The starting design is a 71-residue minibinder that rests mainly on its second and third helices against a largely helical face of the bacterial UPF0251 protein B4O97_04885.

Target: MHNSEIPGSRKPGAPRKTRRYRPIGELRRFKPAGIPGSELKRQILHIDEFEAMRLCDLENLSQIEAAETMEVSRGTVQRLLLSGRAKVAGAILRGEMIILDEGEENDE

Starting design: MSSSSSSGEIRERIRKFFEEKGKERAGEFFESFLEMLEKITKLLKNPKEKKSLENFAERIMKAVEEIEKES

Binder helix 2 runs across the target's Leu27, Phe30, Phe50, Leu58 and Ile92, while helix 3 covers target residues including Asp57, Arg85, Ala89 and Leu93. All structures and binding outcomes here come from computation, with nothing measured. Mutations are always in the binder, and each variant is built on and compared with the current lead, initially the starting design.

## Variant 1: Asn55Gly and Ala63Asp

Predicted affinity is essentially unchanged. In helix 3, Gly55 gives up the hydrogen bond to target Asn60, and Asp63 only grazes target Arg85, where alanine packed. Neither original contact seems essential, and the pair is not kept.

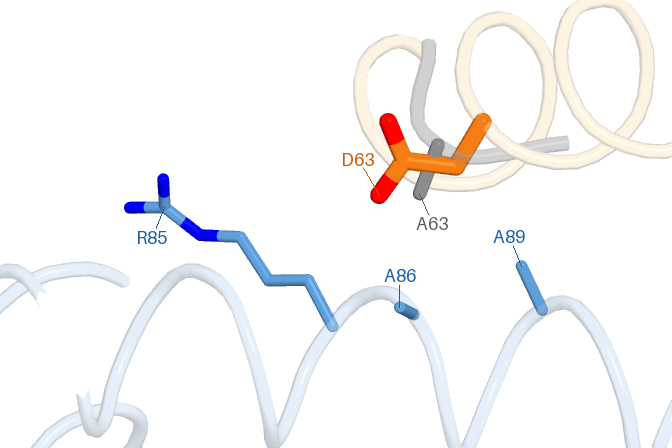
Ala63Asp beside target Arg85, Ala86 and Ala89, with the old side chain gray, the new one orange and target residues blue. Each close-up shows one of several predicted models, with close polar atoms joined by dashes; only those that persist from model to model count as bonds in the text.

## Variant 2: Phe29Gln and Val64Thr

Predicted affinity decreases sharply, and no reliable bound arrangement emerges. Phe29 in helix 2 lay against target Phe30, Lys31, Pro32, Ile92 and Gly95, while Val64 in helix 3 met target Ala89 and Leu93. Both mutations make greasy contacts more polar, so either could be responsible.

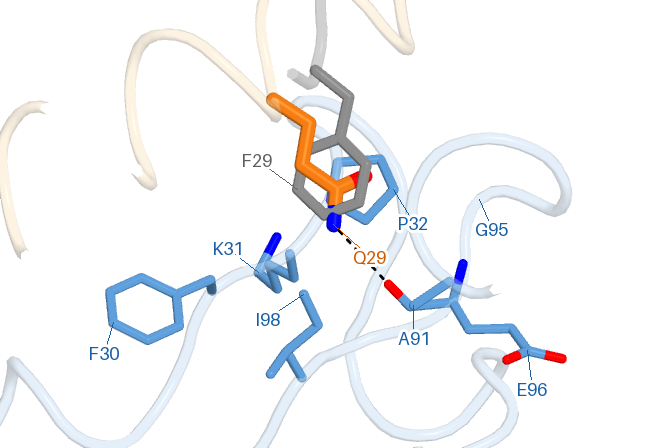
Phe29Gln with target Phe30, Lys31, Pro32 and nearby residues.

## Variant 3: Phe33Trp

This mutation is computed to be unfavorable. Phe33 in helix 2 sits against target Phe30, Val88 and Ile98. Tryptophan trades Ile98 for Leu27, and binder Thr41 loses target Leu58, suggesting that the larger ring nudges the helix out of place.

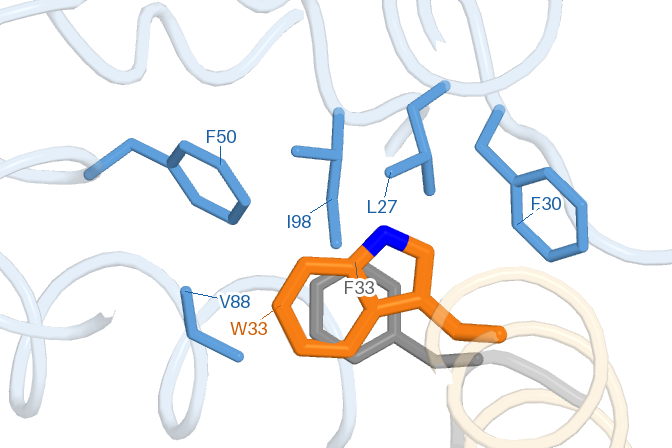
Phe33Trp among target Leu27, Phe30, Phe50, Val88 and Ile98.

## Variant 4: Phe18Tyr and Ile40Arg

Together these are computed to be strongly unfavorable, leaving the binding mode uncertain. Phe18 in helix 1 touched target Ile92, and Ile40 in helix 2 touched target Leu27. A charge on that nonpolar surface could be costly, but the added hydroxyl may matter too.

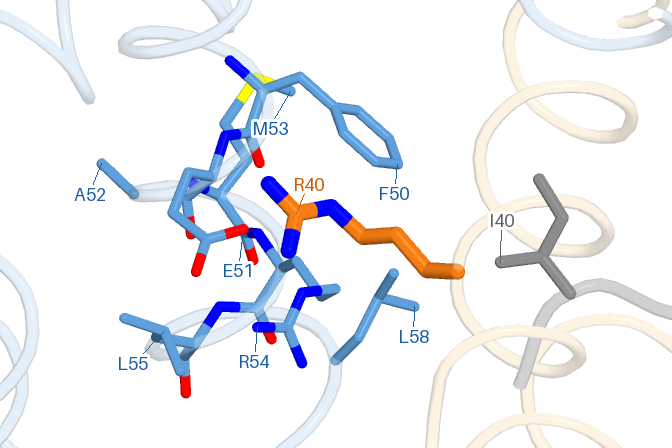
Ile40Arg, overlaid on the earlier design's pose, near target Phe50, Arg54 and Leu58.

## Variant 5: Leu43Val

Predicted affinity increases, making this the current lead. Neither residue holds a consistent target contact from this spot late in helix 2. Elsewhere, binder Phe56 gains a backbone-to-backbone hydrogen bond with target Asp57, while binder Thr41 leaves target Leu58. The benefit may be indirect, through a small change in seating.

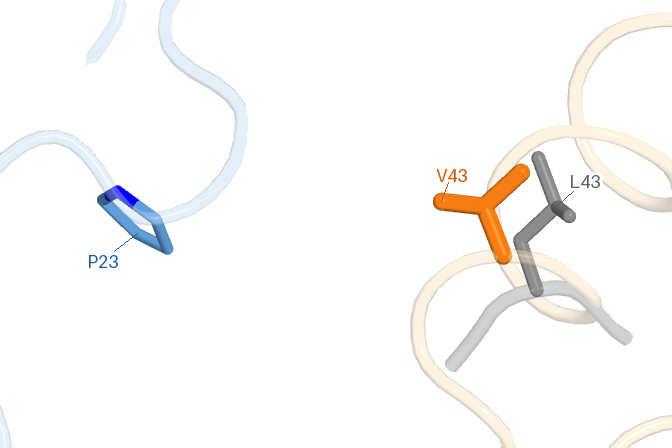
Leu43Val near target Pro23.

## Variant 6: Phe33Glu

There is a large decrease in predicted affinity, with no dependable docking. Replacing the ring that meets target Phe30, Val88 and Ile98 probably both removes packing and forces a carboxylate into nonpolar surroundings.

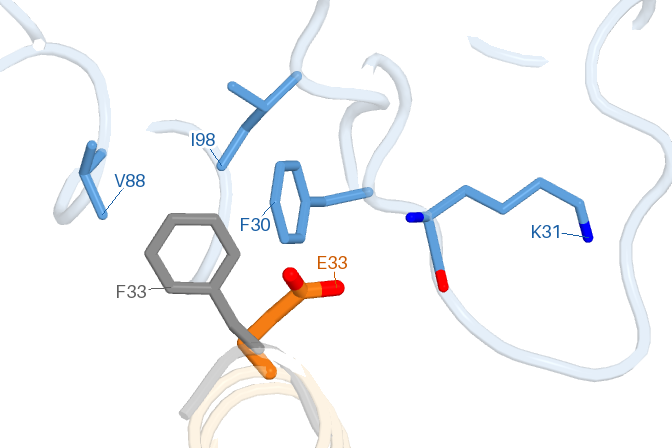
Phe33Glu with target Phe30, Lys31, Val88 and Ile98.

## Variant 7: Phe30Ile

The swap is computed to be highly unfavorable, and the binder's placement becomes uncertain. Its Phe30, in helix 2, rested on target Ile92. Isoleucine is still hydrophobic, so size and shape seem to matter, possibly for the binder's own packing as well.

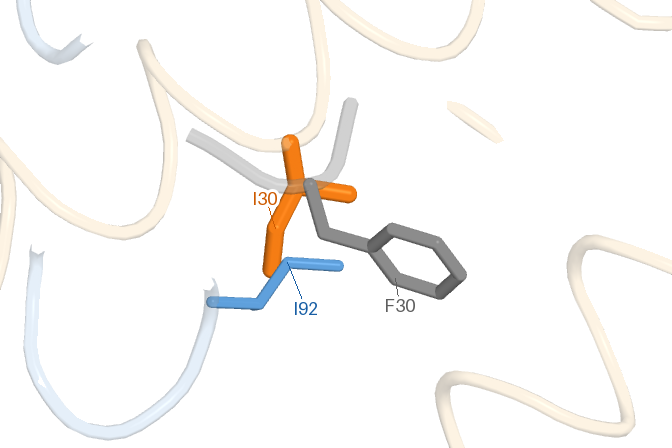
Phe30Ile next to target Ile92.

## Variant 8: Phe56Trp and Ile67Phe

Predicted affinity decreases steeply, without a trustworthy model of the complex. In helix 3, Phe56 lay against target Met53, Asp57 and Leu58, and Ile67 against target Ala89 and Leu93. Both replacements add bulk, and either may crowd the interface.

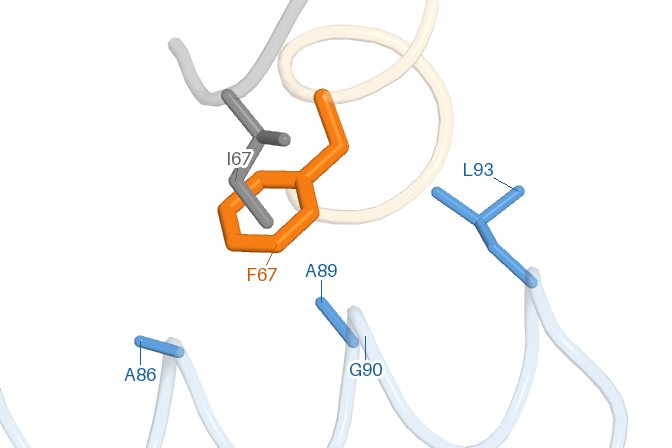
Ile67Phe near target Ala86, Ala89, Gly90 and Leu93.

## Variant 9: Phe30Val and Phe33Trp

This pair is computed to be very unfavorable, and no clear binding mode remains. It shrinks the side chain on target Ile92 and enlarges the one on target Val88. Given variants 3 and 7, both changes may hurt, and there is no sign that they compensate.

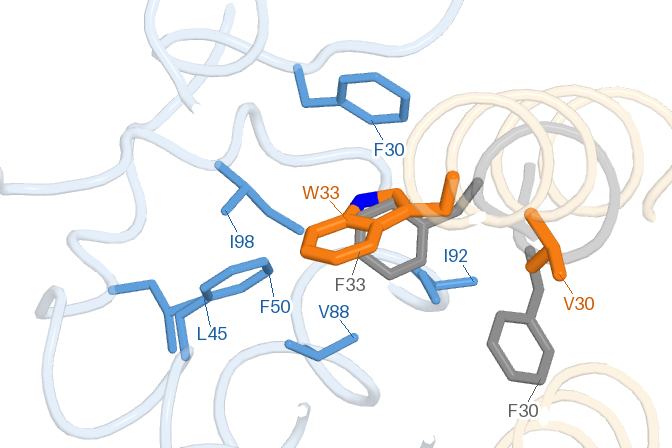
Phe30Val and Phe33Trp with target Phe30, Phe50, Val88, Ile92 and Ile98.

## Variant 10: Lys23Met

Predicted affinity decreases. From the loop before helix 2, both lysine and methionine lean on target Leu93, so the contacts do not explain the loss.

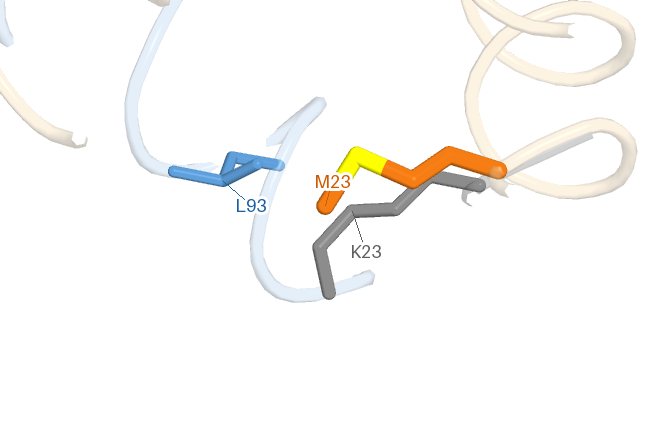
Lys23Met beside target Leu93.

## Variant 11: Ser52Asp

The change is computed to be markedly unfavorable. Ser52, in the loop before helix 3, hydrogen-bonds to the backbone of target Leu58. Aspartate keeps the packing but loses that bond, and it may be repelled by the target's nearby Asp57 and Glu59.

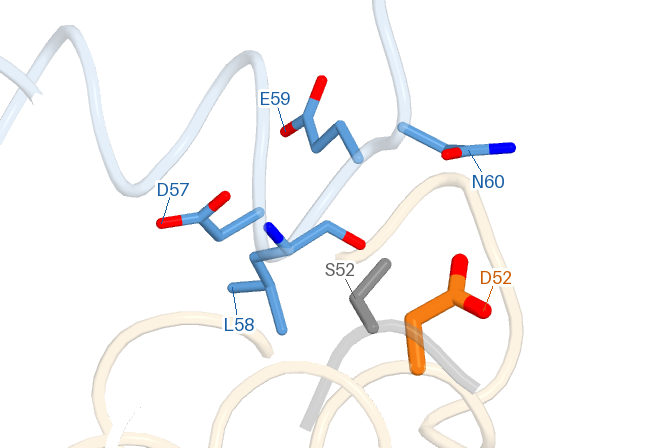
Ser52Asp with target Asp57, Leu58, Glu59 and Asn60.

## Variant 12: Arg59Lys

This substitution is computed to be favorable and joins Val43 in the current lead. Arg59 in helix 3 formed a salt bridge with target Asp57 while lying near the like-charged target Arg85. Lysine loses the bridge and stays against Arg85, and binder Phe56 loses its backbone bond. The contacts offer no clear reason for the gain.

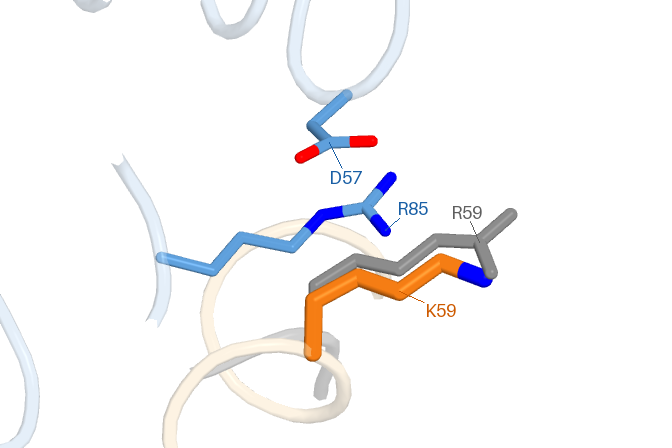
Arg59Lys with target Asp57 and Arg85.

## Variant 13: Phe29Trp and Leu53Trp

Predicted affinity decreases substantially. Trp29 retains phenylalanine's contacts, reaches target Ile98 and hydrogen-bonds to the backbone of target Glu96. At the start of helix 3, Trp53 only brushes target Leu58, as leucine did. These contacts do not account for the drop, and either bulky ring could cause it.

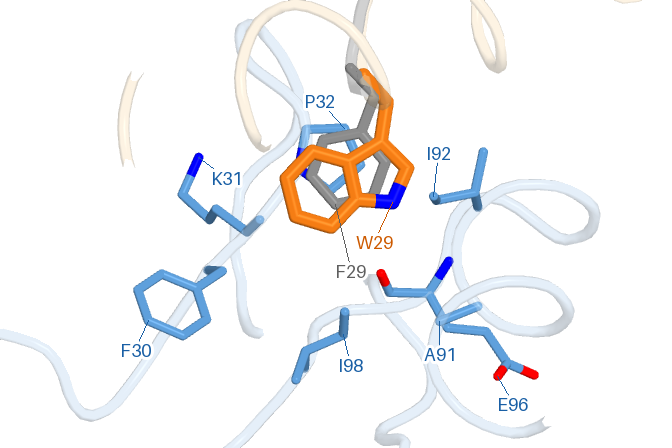
Phe29Trp with target Phe30, Pro32, Ile92, Glu96 and Ile98.

## Variant 14: Phe29Tyr and Met36Gln

Predicted affinity increases, and both mutations enter the current lead. Tyr29 preserves the ring's packing and adds hydrogen bonds to the backbone of target Phe30 and Glu96. Further along helix 2, Gln36 still lies on target Leu27 and Phe30, as methionine did, but also bonds to the backbone of target Leu27 and Arg29. Binder Ile40 now reaches target Phe30 too.

Both mutations add polar groups without sacrificing packing, which plausibly explains the gain, though their shares cannot be separated.

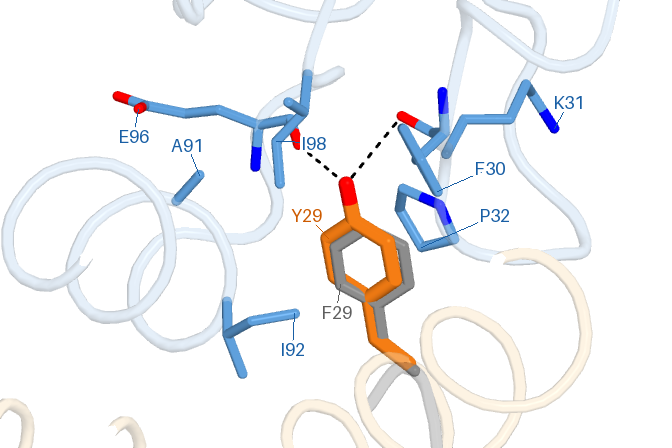
Phe29Tyr with target Phe30, Lys31, Pro32, Ile92 and Glu96.

## Variant 15: Phe30Leu

Leucine here is computed to be unfavorable. It still touches target Ile92, but binder Gln36 loses its bond to target Arg29, and binder Ile40 leaves target Phe30. Together with the isoleucine result, this suggests that the aromatic ring helps seat helix 2.

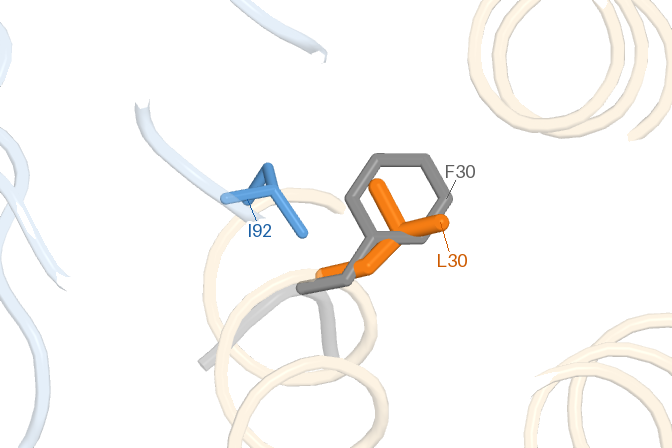
Phe30Leu beside target Ile92.

## Variant 16: Gln36Ala and Asn46His

With these mutations, predicted affinity decreases. Ala36 retains only target Phe30, giving up Leu27 and the backbone hydrogen bonds. Loop position 46 has no lasting target contact by now, with either side chain, so the loss of glutamine is the likelier cause.

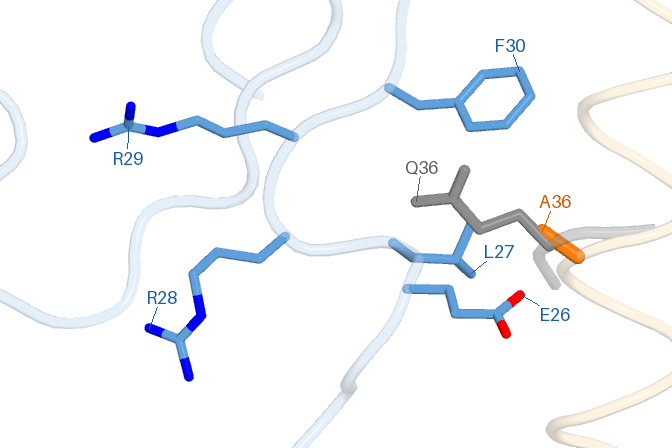
Gln36Ala with target Glu26, Leu27, Arg28, Arg29 and Phe30.

## Variant 17: Tyr29Ile

A large decrease in predicted affinity follows. Isoleucine reaches only target Pro32 and Ile92, and tyrosine's backbone hydrogen bonds disappear, as does the bond from binder Gln36 to target Arg29. A short, branched side chain apparently cannot span this site.

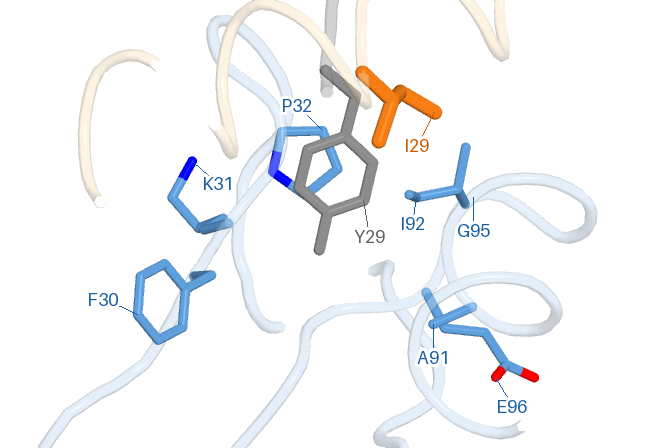
Tyr29Ile with target Phe30, Pro32, Ile92, Gly95 and Glu96.

## Variant 18: Val64Ala

The mutation is computed to be about neutral and is not kept. Alanine loses target Ala89 but holds target Leu93, which binder Glu68 now also touches. Valine's extra bulk seems dispensable, which hints at position 29 as the trouble in variant 2, although threonine was never tested alone.

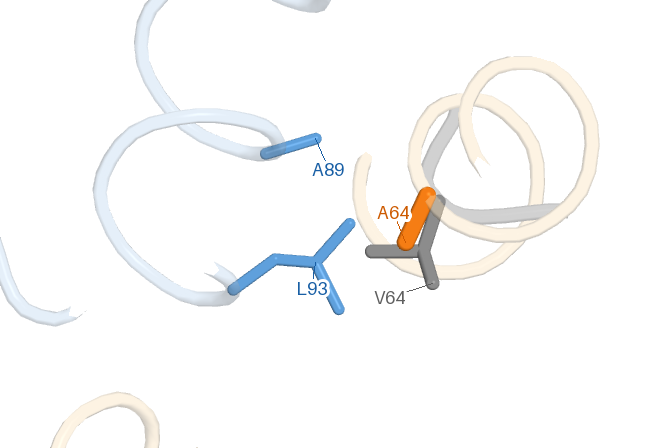
Val64Ala with target Ala89 and Leu93.

## Variant 19: Asn46His

Predicted affinity stays about level, so the current lead stands. Neither side chain engages the target consistently from this loop. This supports Gln36Ala as the source of the decrease in variant 16.

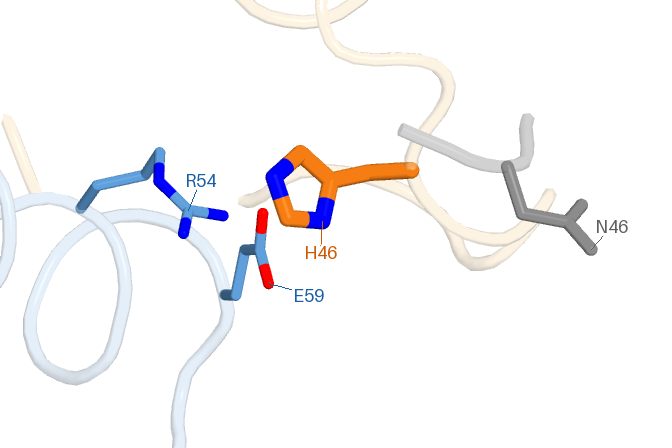
Asn46His near target Arg54 and Glu59.

## The final design and what the target wants

The best design overall is variant 14, carrying Phe29Tyr, Met36Gln, Leu43Val and Arg59Lys. Its predicted affinity is far higher than that of the start, and its interface is modelled with confidence.

Final design: MSSSSSSGEIRERIRKFFEEKGKERAGEYFESFLEQLEKITKVLKNPKEKKSLENFAEKIMKAVEEIEKES

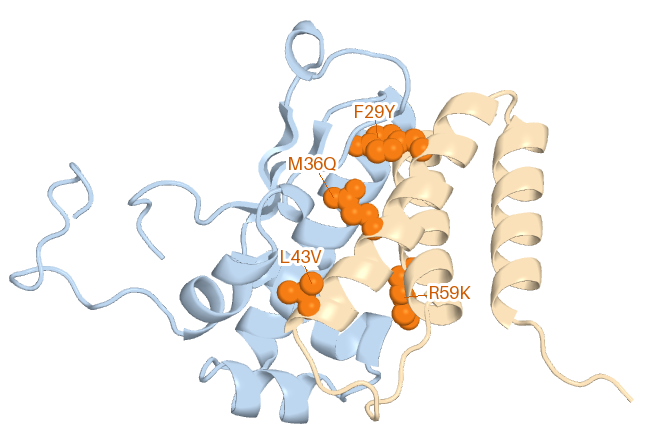
The final complex, with the target pale blue, the binder pale orange and side chains that differ from the start as orange spheres.

The predictions favor a well-fitted aromatic core on binder helix 2: phenylalanine at 30 against target Ile92, and phenylalanine at 33 against target Phe30, Val88 and Ile98. Beside it, they favor side chains that both pack and hydrogen-bond to the target's backbone, namely tyrosine at 29 and glutamine at 36. Serine at 52, valine at 43 and lysine at 59 are also preferred, the last two for unclear reasons.

Binder Leu37, Ile40, Phe56, Ile60 and Ile67 extend the hydrophobic surface in the model, though none was tested alone. Positions 46 and 64 tolerate histidine and alanine, respectively.

The predictions argue against aliphatic replacements for the rings at 29 and 30, tryptophan at 33, acidic residues at 33 or 52, alanine at 36 and methionine at 23. Extra bulk also calls for caution, since every variant containing a new tryptophan has lower predicted affinity.